# Shaping a nanobody to the Spo0A C-terminal domain

A single tryptophan, the only one in the target's sequence, sits in a mostly helical site among oily side chains and glutamates. The target is a sporulation initiation factor Spo0A C-terminal domain-containing protein from Eubacteriales, and the binder is a 122-residue nanobody. Every structure and outcome here is computed, not measured.

The target: MQLIHCKEKKGQKHMTKREFNKVMKKIAEREGINPVEVEREIQKAIDAGFYSTEIKAKIEWAKIPCKGERPNPNEFISYMSKEVKETVK

The starting nanobody: QVQLVESGGGSAQPGGSLRLSCAVSGSIPSILVMGWFRQAPGKQRELVARIRRLSNKINYADSVKGRFTISRDNGWNTVYLQSNSLKPEDSAVYYCNVELIVPSEDDDYDYWGQGTQVTVSS

This is the structural model for those sequences.
């Protein structure tokens, strides 16, 4: 299986550690699990999608900027927050 | 743009079954919650079933427990509702709903389908 390559974008801004932790706490309250568990489960979901063999998924996941081999939760949520705001209406 | 496409609605006899599907299209690898709601004429929209990705929790309305089953594909791009032992009171427009992971103080970014009619003969 070929790895999907992340690309950093110039000017990509990630959430600060404080902002990210607030998001983790908010999700944790809604899901009924603790924030550490939320972060772990988000990484699992990222990995399941990023390494999907489905071509449509590969195309979408390749759009997420990241520094390493695959997105971390901060990179993922920062990207999705920007994309949702830009595509709503 | 996120779009939800429902299918599988229609008419059924009492005791029959229908399988509803909702496909999520668009660039959304971040679905956290998928669910089904329904609304009968003159009534408020009510939750039927909901599945949460991170906690693995599933909730059903009491009125459908044991008869309806929510599920989804491995990629969280499609949510299903297997509706067995249908009753006339299950007749309603069924809507799918997805909630996205979005870092906002007060905003939940959720999306709704257009709805699919389920009619169970009385």

Numbering runs sequentially along each chain, without an antibody scheme. Mutations are always in the binder. At the start, its CDR1 lies against the target's W61 and M80, CDR2 meets E31, and CDR3 covers a hydrophobic patch that includes I27, F76 and I77.

## 1. S30R/L100F

Does S30R/L100F improve predicted binding? No, it is neither better nor worse. In CDR1, the arginine keeps serine's contact with the target's M80 and adds a salt bridge to E83. In CDR3, position 100 goes from grazing the target's V84 to grazing its R30. The starting design stays.

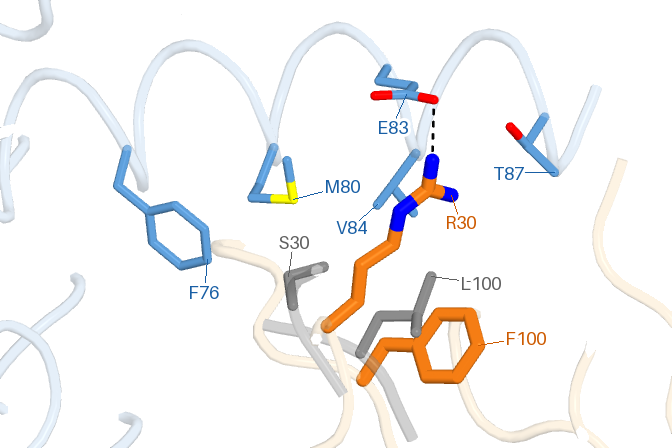
S30R/L100F near the target's M80, E83 and V84, with old side chains gray, new ones orange and target residues blue. Throughout, dashed lines are the polar contacts of just the one model drawn; some don't hold up in repeat predictions, and the text doesn't count them.

## 2. R52M/I101S/D108Q

Is R52M/I101S/D108Q predicted to bind more tightly? No, more weakly. Methionine still touches the target's E31 but cannot form arginine's salt bridge. Serine gives up isoleucine's packing against the target's I27, I42, F76 and I77. The pose shifts, and Q108's new hydrogen bond to the target's R30 apparently cannot compensate.

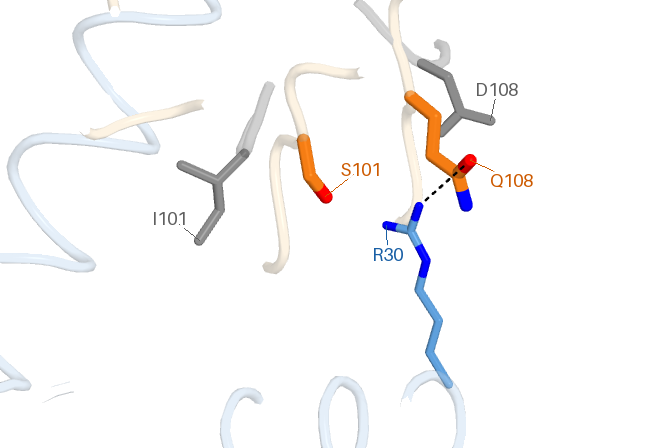
I101S/D108Q by the target's R30, with the old binder overlaid on the new pose.

## 3. R52D/R53T/D108Q

What should R52D/R53T/D108Q do to binding? Probably weaken it greatly. No reliable pose emerges. Previously, R53 only brushed the target's A45 and D108 had no lasting contact, so suspicion falls on R52D, which replaces E31's positive partner with a like charge.

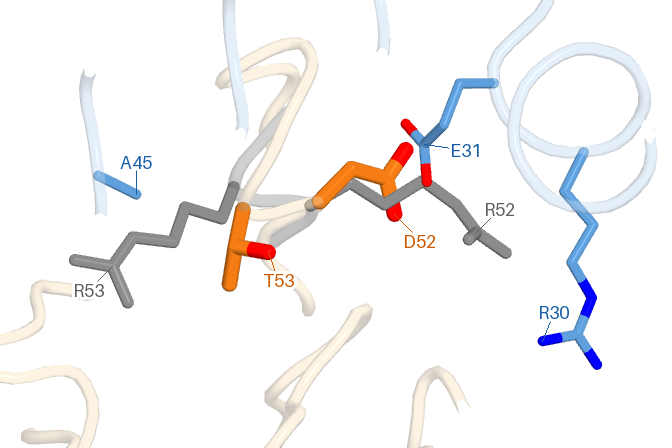
R52D/R53T with the target's R30, E31 and A45.

## 4. S27H/R53F/Y109D

Is S27H/R53F/Y109D an improvement? No, the prediction is a regression. Histidine packs against the target's E83, where serine only skimmed E60 and K63, while F53 finds no partner. Aspartate loses Y109's contact with the target's V84 and V88, a plausible cost on such a greasy surface.

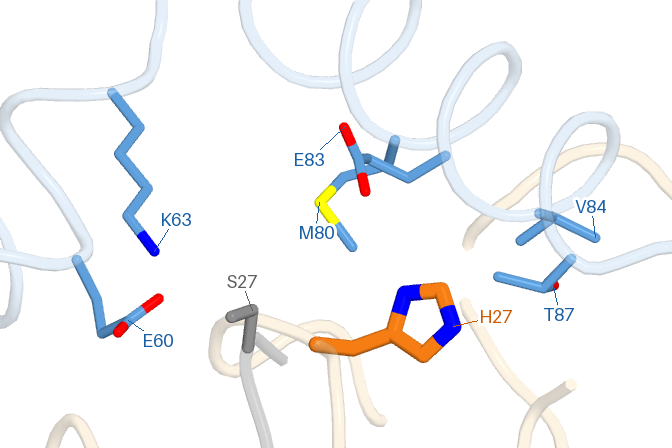
S27H with the target's E60, K63 and E83.

## 5. S27Q/S30D

Does S27Q/S30D bind more tightly? No, predicted binding is essentially unchanged. Glutamine drops serine's faint contacts, and D30 touches the target's F76 as well as M80. With either charge tolerated at binder position 30, that side chain seems to matter little.

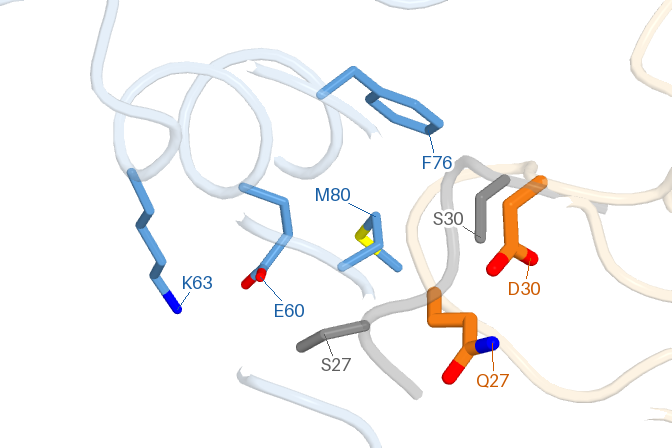
S27Q/S30D with the target's E60, K63, F76 and M80.

## 6. I101S/Y109R

What can we expect from I101S/Y109R? Probably weaker binding. Serine again vacates the hydrophobic patch, and R109 merely brushes the target's V84. The framework's D73 also ends up near the target's like-charged E54. Both mutations remove nonpolar packing, so either could be responsible.

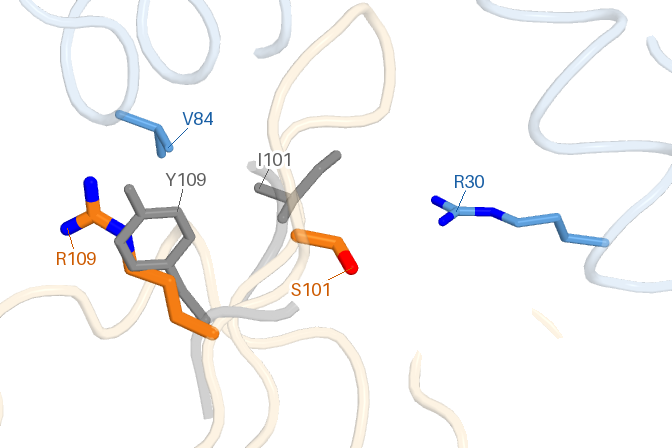
I101S/Y109R by the target's R30 and V84, with the old binder overlaid on the new pose.

## 7. P29A/P103I

Does P29A/P103I improve on the starting design? No, it is predicted to bind less well. P29 lay against the target's W61 and M80, and P103 against V23. The variant cannot be placed with confidence, though removing two prolines may loosen the loops.

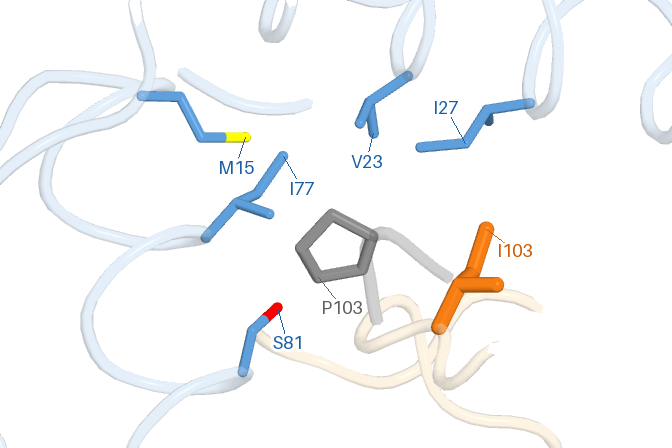
P103I with the target's V23, I27 and I77.

## 8. L54K/P103F/D106Q

Does L54K/P103F/D106Q tighten binding? No, modelled binding is far weaker, with no dependable pose. D106 had no stable contact to lose. Lysine might seem suited to the target's E31 and E41, but L54 also packed against I42 and may be needed for its oiliness. P103 is replaced again too, so blame is uncertain.

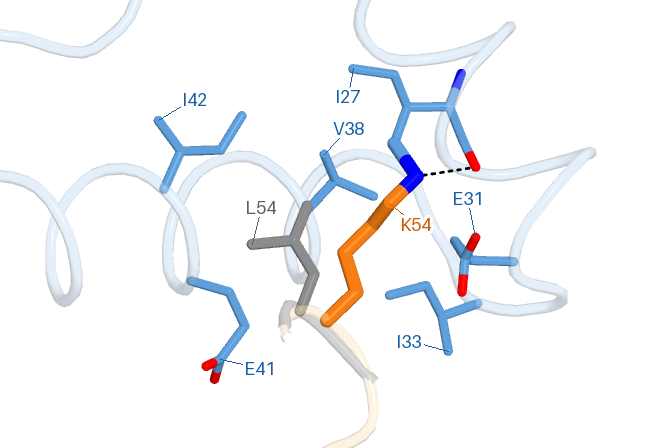
L54K among the target's E31, E41 and I42.

## 9. P29L/S55A

How should P29L/S55A affect binding? It probably strengthens it. Leucine keeps proline's contacts with the target's W61 and M80 and reaches E60 too, suggesting a fuller fit beside the tryptophan. Position 55 trades a hydrogen bond to the target's E31 for a backbone one to E41. The pose shifts, bringing the binder's E99 against the target's R30, though also near the like-charged E31. This pair becomes the best design so far.

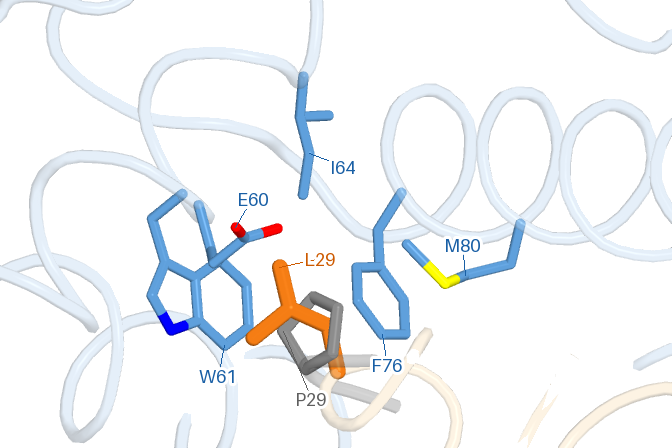
P29L with the target's E60, W61 and M80.

## 10. K57R/V102L

Does adding K57R/V102L improve things? Yes, the prediction is an improvement. CDR2's K57 had no settled partner, whereas arginine's broad charged tip forms a salt bridge with the target's E31 and a hydrogen bond to its backbone. Position 102 moves from the target's I77, M80 and V84 to M80 and S81, while the binder's I101 loses I42 and F76. Both mutations carry forward.

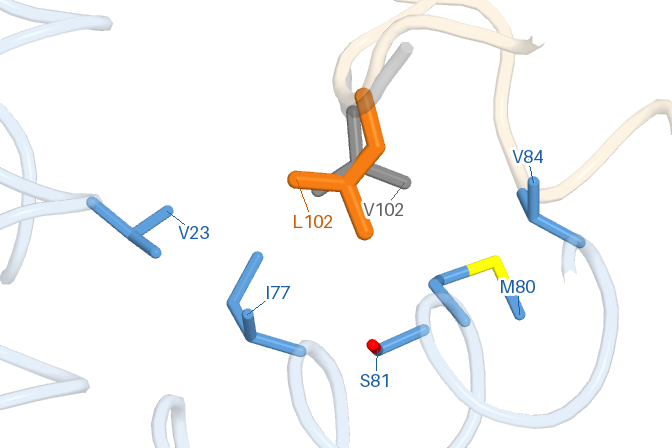
V102L with the target's I77, M80, S81 and V84.

## 11. S27P/E105Y

Does S27P/E105Y bind more tightly than the best design so far? No, it is predicted to bind much more weakly. Proline packs against the target's T87, where serine only grazed E83. Position 105 leaves the target's V88 for K22 and a backbone hydrogen bond to K26. These contacts do not readily explain so large a drop.

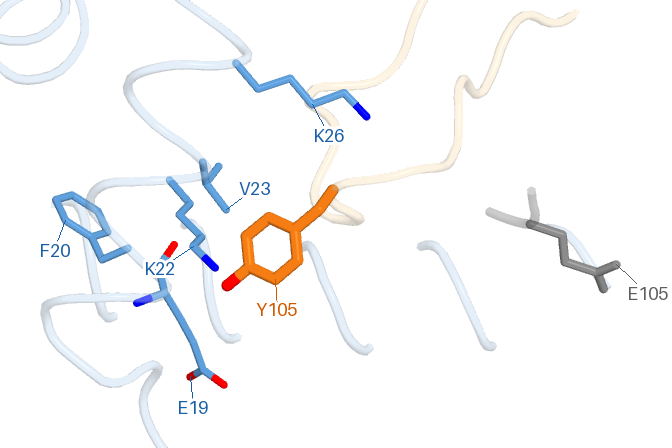
E105Y by the target's K22 and K26, with the old binder overlaid on the new pose.

## 12. L102V/Y109R

What would L102V/Y109R do? Probably weaken binding sharply. The shorter valine loses the target's M80 and S81 and hardly reaches V84. Y109, which now rests against the target's R30, becomes an arginine with no steady contact, perhaps repelled by the matching charge.

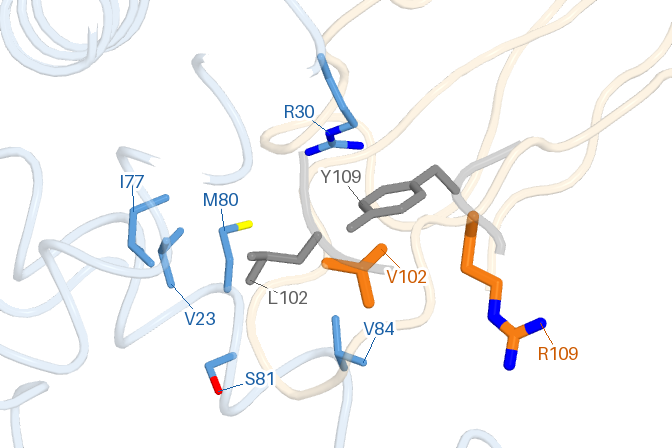
L102V/Y109R with the target's R30, M80, S81 and V84.

## 13. R52I/I101Y

Is R52I/I101Y a step forward? No, it is a large predicted regression, without a trustworthy pose. Isoleucine cannot supply the salt bridge to the target's E31. Tyrosine may be too bulky for I101's place against the target's I27 and I77, where it also made a backbone hydrogen bond to R30.

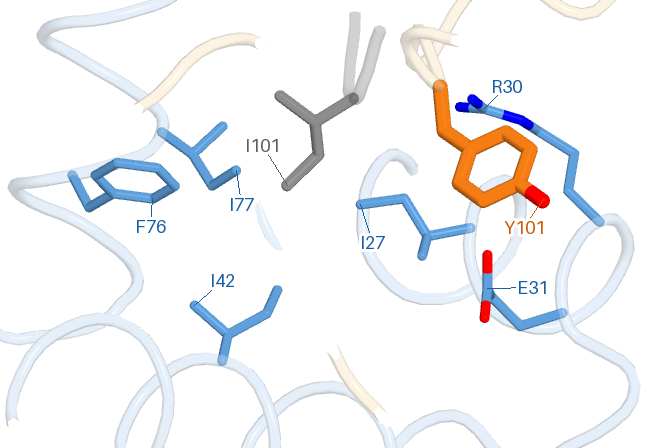
I101Y overlaid on the earlier pose, with the target's I27, R30 and I77.

## 14. L29Y/E105F

Is L29Y/E105F a tighter binder? No, computed binding is far weaker. Tyrosine leaves the target's E60 and W61 for M80 and E83, as though the ring does not fit, and F105 loses V88. The pose shifts, breaking the binder's A55 and R57 links to the target's E41 and E31.

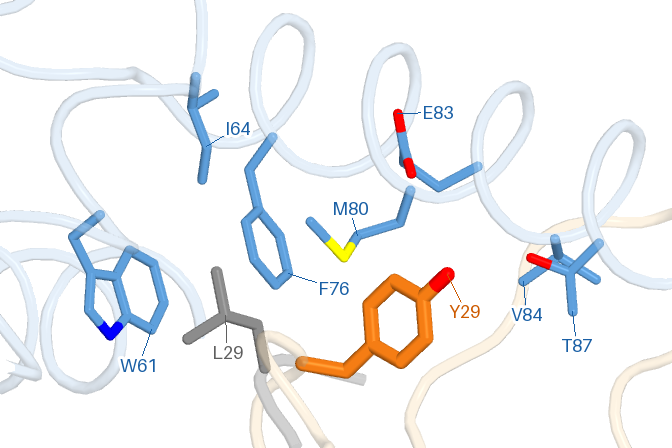
L29Y with the target's W61, M80 and E83.

## 15. L102Y/S104T

What effect should L102Y/S104T have? Probably a severe weakening. Tyrosine sits on the target's V84 instead of M80 and S81, and those same CDR2 links disappear. Threonine, like serine, only brushes the target, making the large ring the likelier cause.

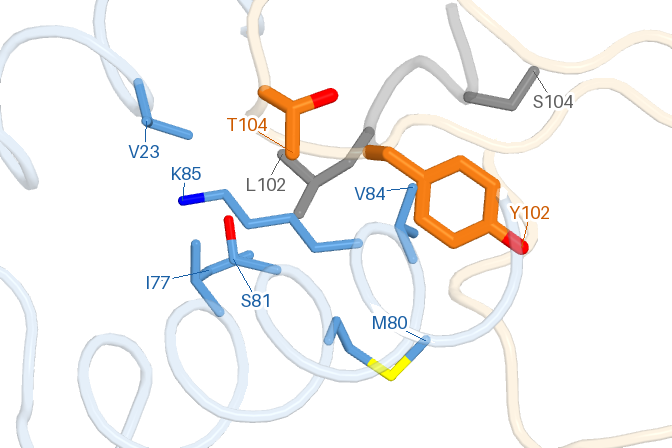
L102Y/S104T with the target's M80, S81 and V84.

## 16. L100R/S104T/E105P

Does L100R/S104T/E105P improve binding? Yes, it is predicted to. The mutated positions change little: R100 keeps the backbone hydrogen bond to the target's R30, T104 skims V84, and P105 still packs against V88. Elsewhere, the binder's I28, L29 and I101 gain the target's E60, Y79 and F76 respectively, and its E99 no longer crowds E31. Proline may steady CDR3, but no mutation is tested alone. All three carry forward.

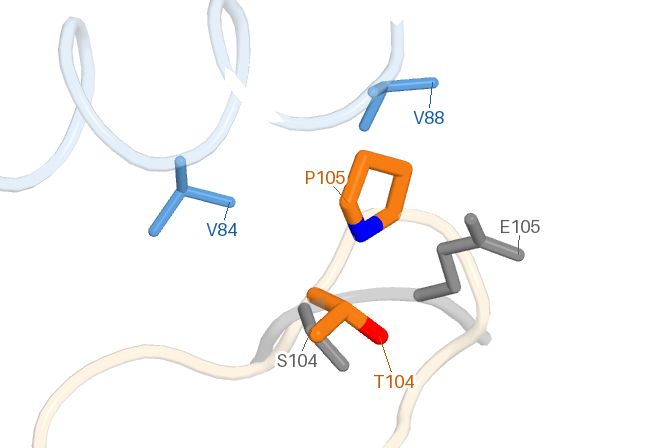
E105P/S104T with the target's V84 and V88.

## 17. A55I/Y109R

Does A55I/Y109R bind more tightly? No, the prediction is much weaker binding. The larger isoleucine abandons the target's E41 for E31 and I33, and R109 again loses tyrosine's contact with R30. The pose shifts, and CDR3 exchanges its backbone hydrogen bonds to the target's R30 for ones to K26.

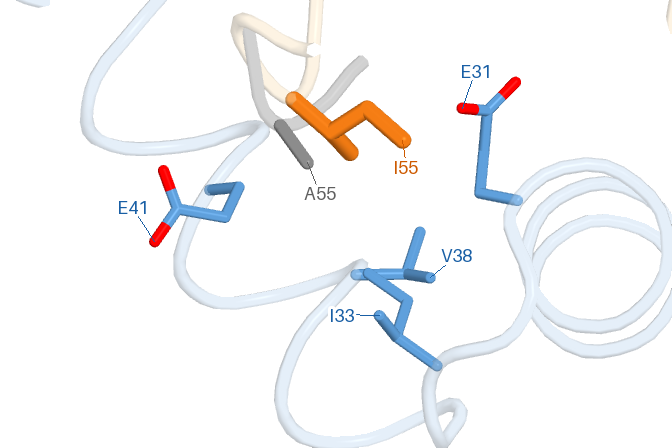
A55I by the target's E31, I33 and E41, with the old binder overlaid on the new pose.

## 18. R100L/L102P

What should we expect of R100L/L102P? Probably far weaker binding. In a shifted pose, position 100 trades its backbone bond to the target's R30 for packing against V84. Proline moves from the target's M80 and S81 to V23, K26 and I27. Leucine at 100 made that backbone bond earlier, so the proline may be what distorts the loop.

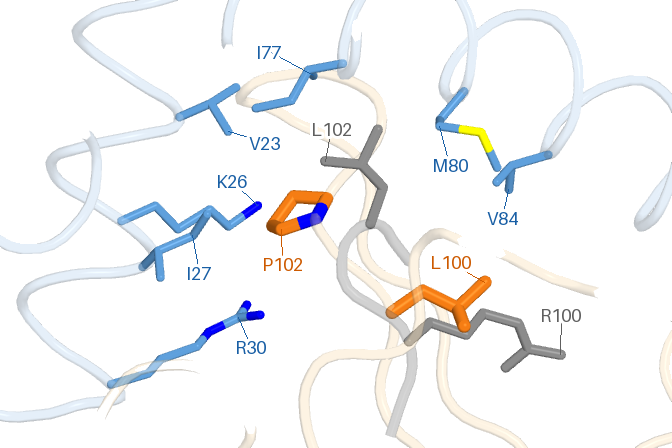
R100L/L102P with the target's V23, K26, I27, R30 and V84.

## What this target wants

The best design overall is variant 16, which carries P29L/S55A/K57R/L100R/V102L/S104T/E105P and is predicted to bind far better than the start.

Its sequence: QVQLVESGGGSAQPGGSLRLSCAVSGSILSILVMGWFRQAPGKQRELVARIRRLANRINYADSVKGRFTISRDNGWNTVYLQSNSLKPEDSAVYYCNVERILPTPDDDYDYWGQGTQVTVSS

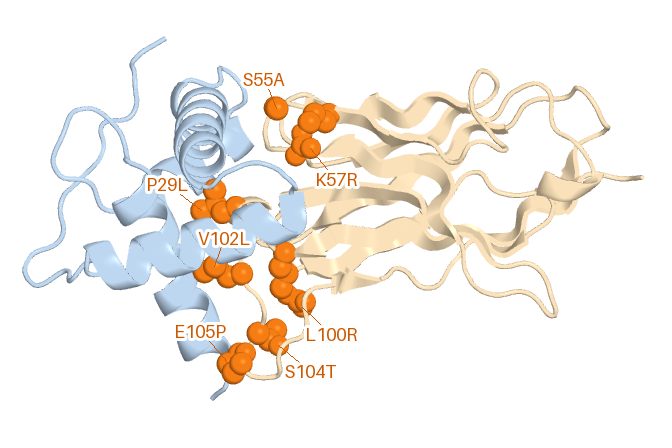
The final complex, with the target pale blue, the binder pale orange and side chains that differ from the start as orange spheres.

Mutations always came in groups, so single-position lessons are inferences. The predictions favor medium-sized aliphatic side chains on the hydrophobic surfaces: the binder's L29 against the target's W61, Y79 and M80, I101 against I27, F76 and I77, and L102 against M80 and S81. Variants with smaller residues or tyrosine at these positions fare worse.

In CDR2, they favor arginines at 52 and 57 to pair with the target's E31, leucine at 54 against I42, and a small residue at 55 beside E41. The target's R30 is held by a salt bridge from the binder's E99, backbone hydrogen bonds from 100 and 101, and packing from Y109.

The predictions argue against a charge at binder position 109, aromatic rings at 105, a proline at 102, and replacing R52 or P103.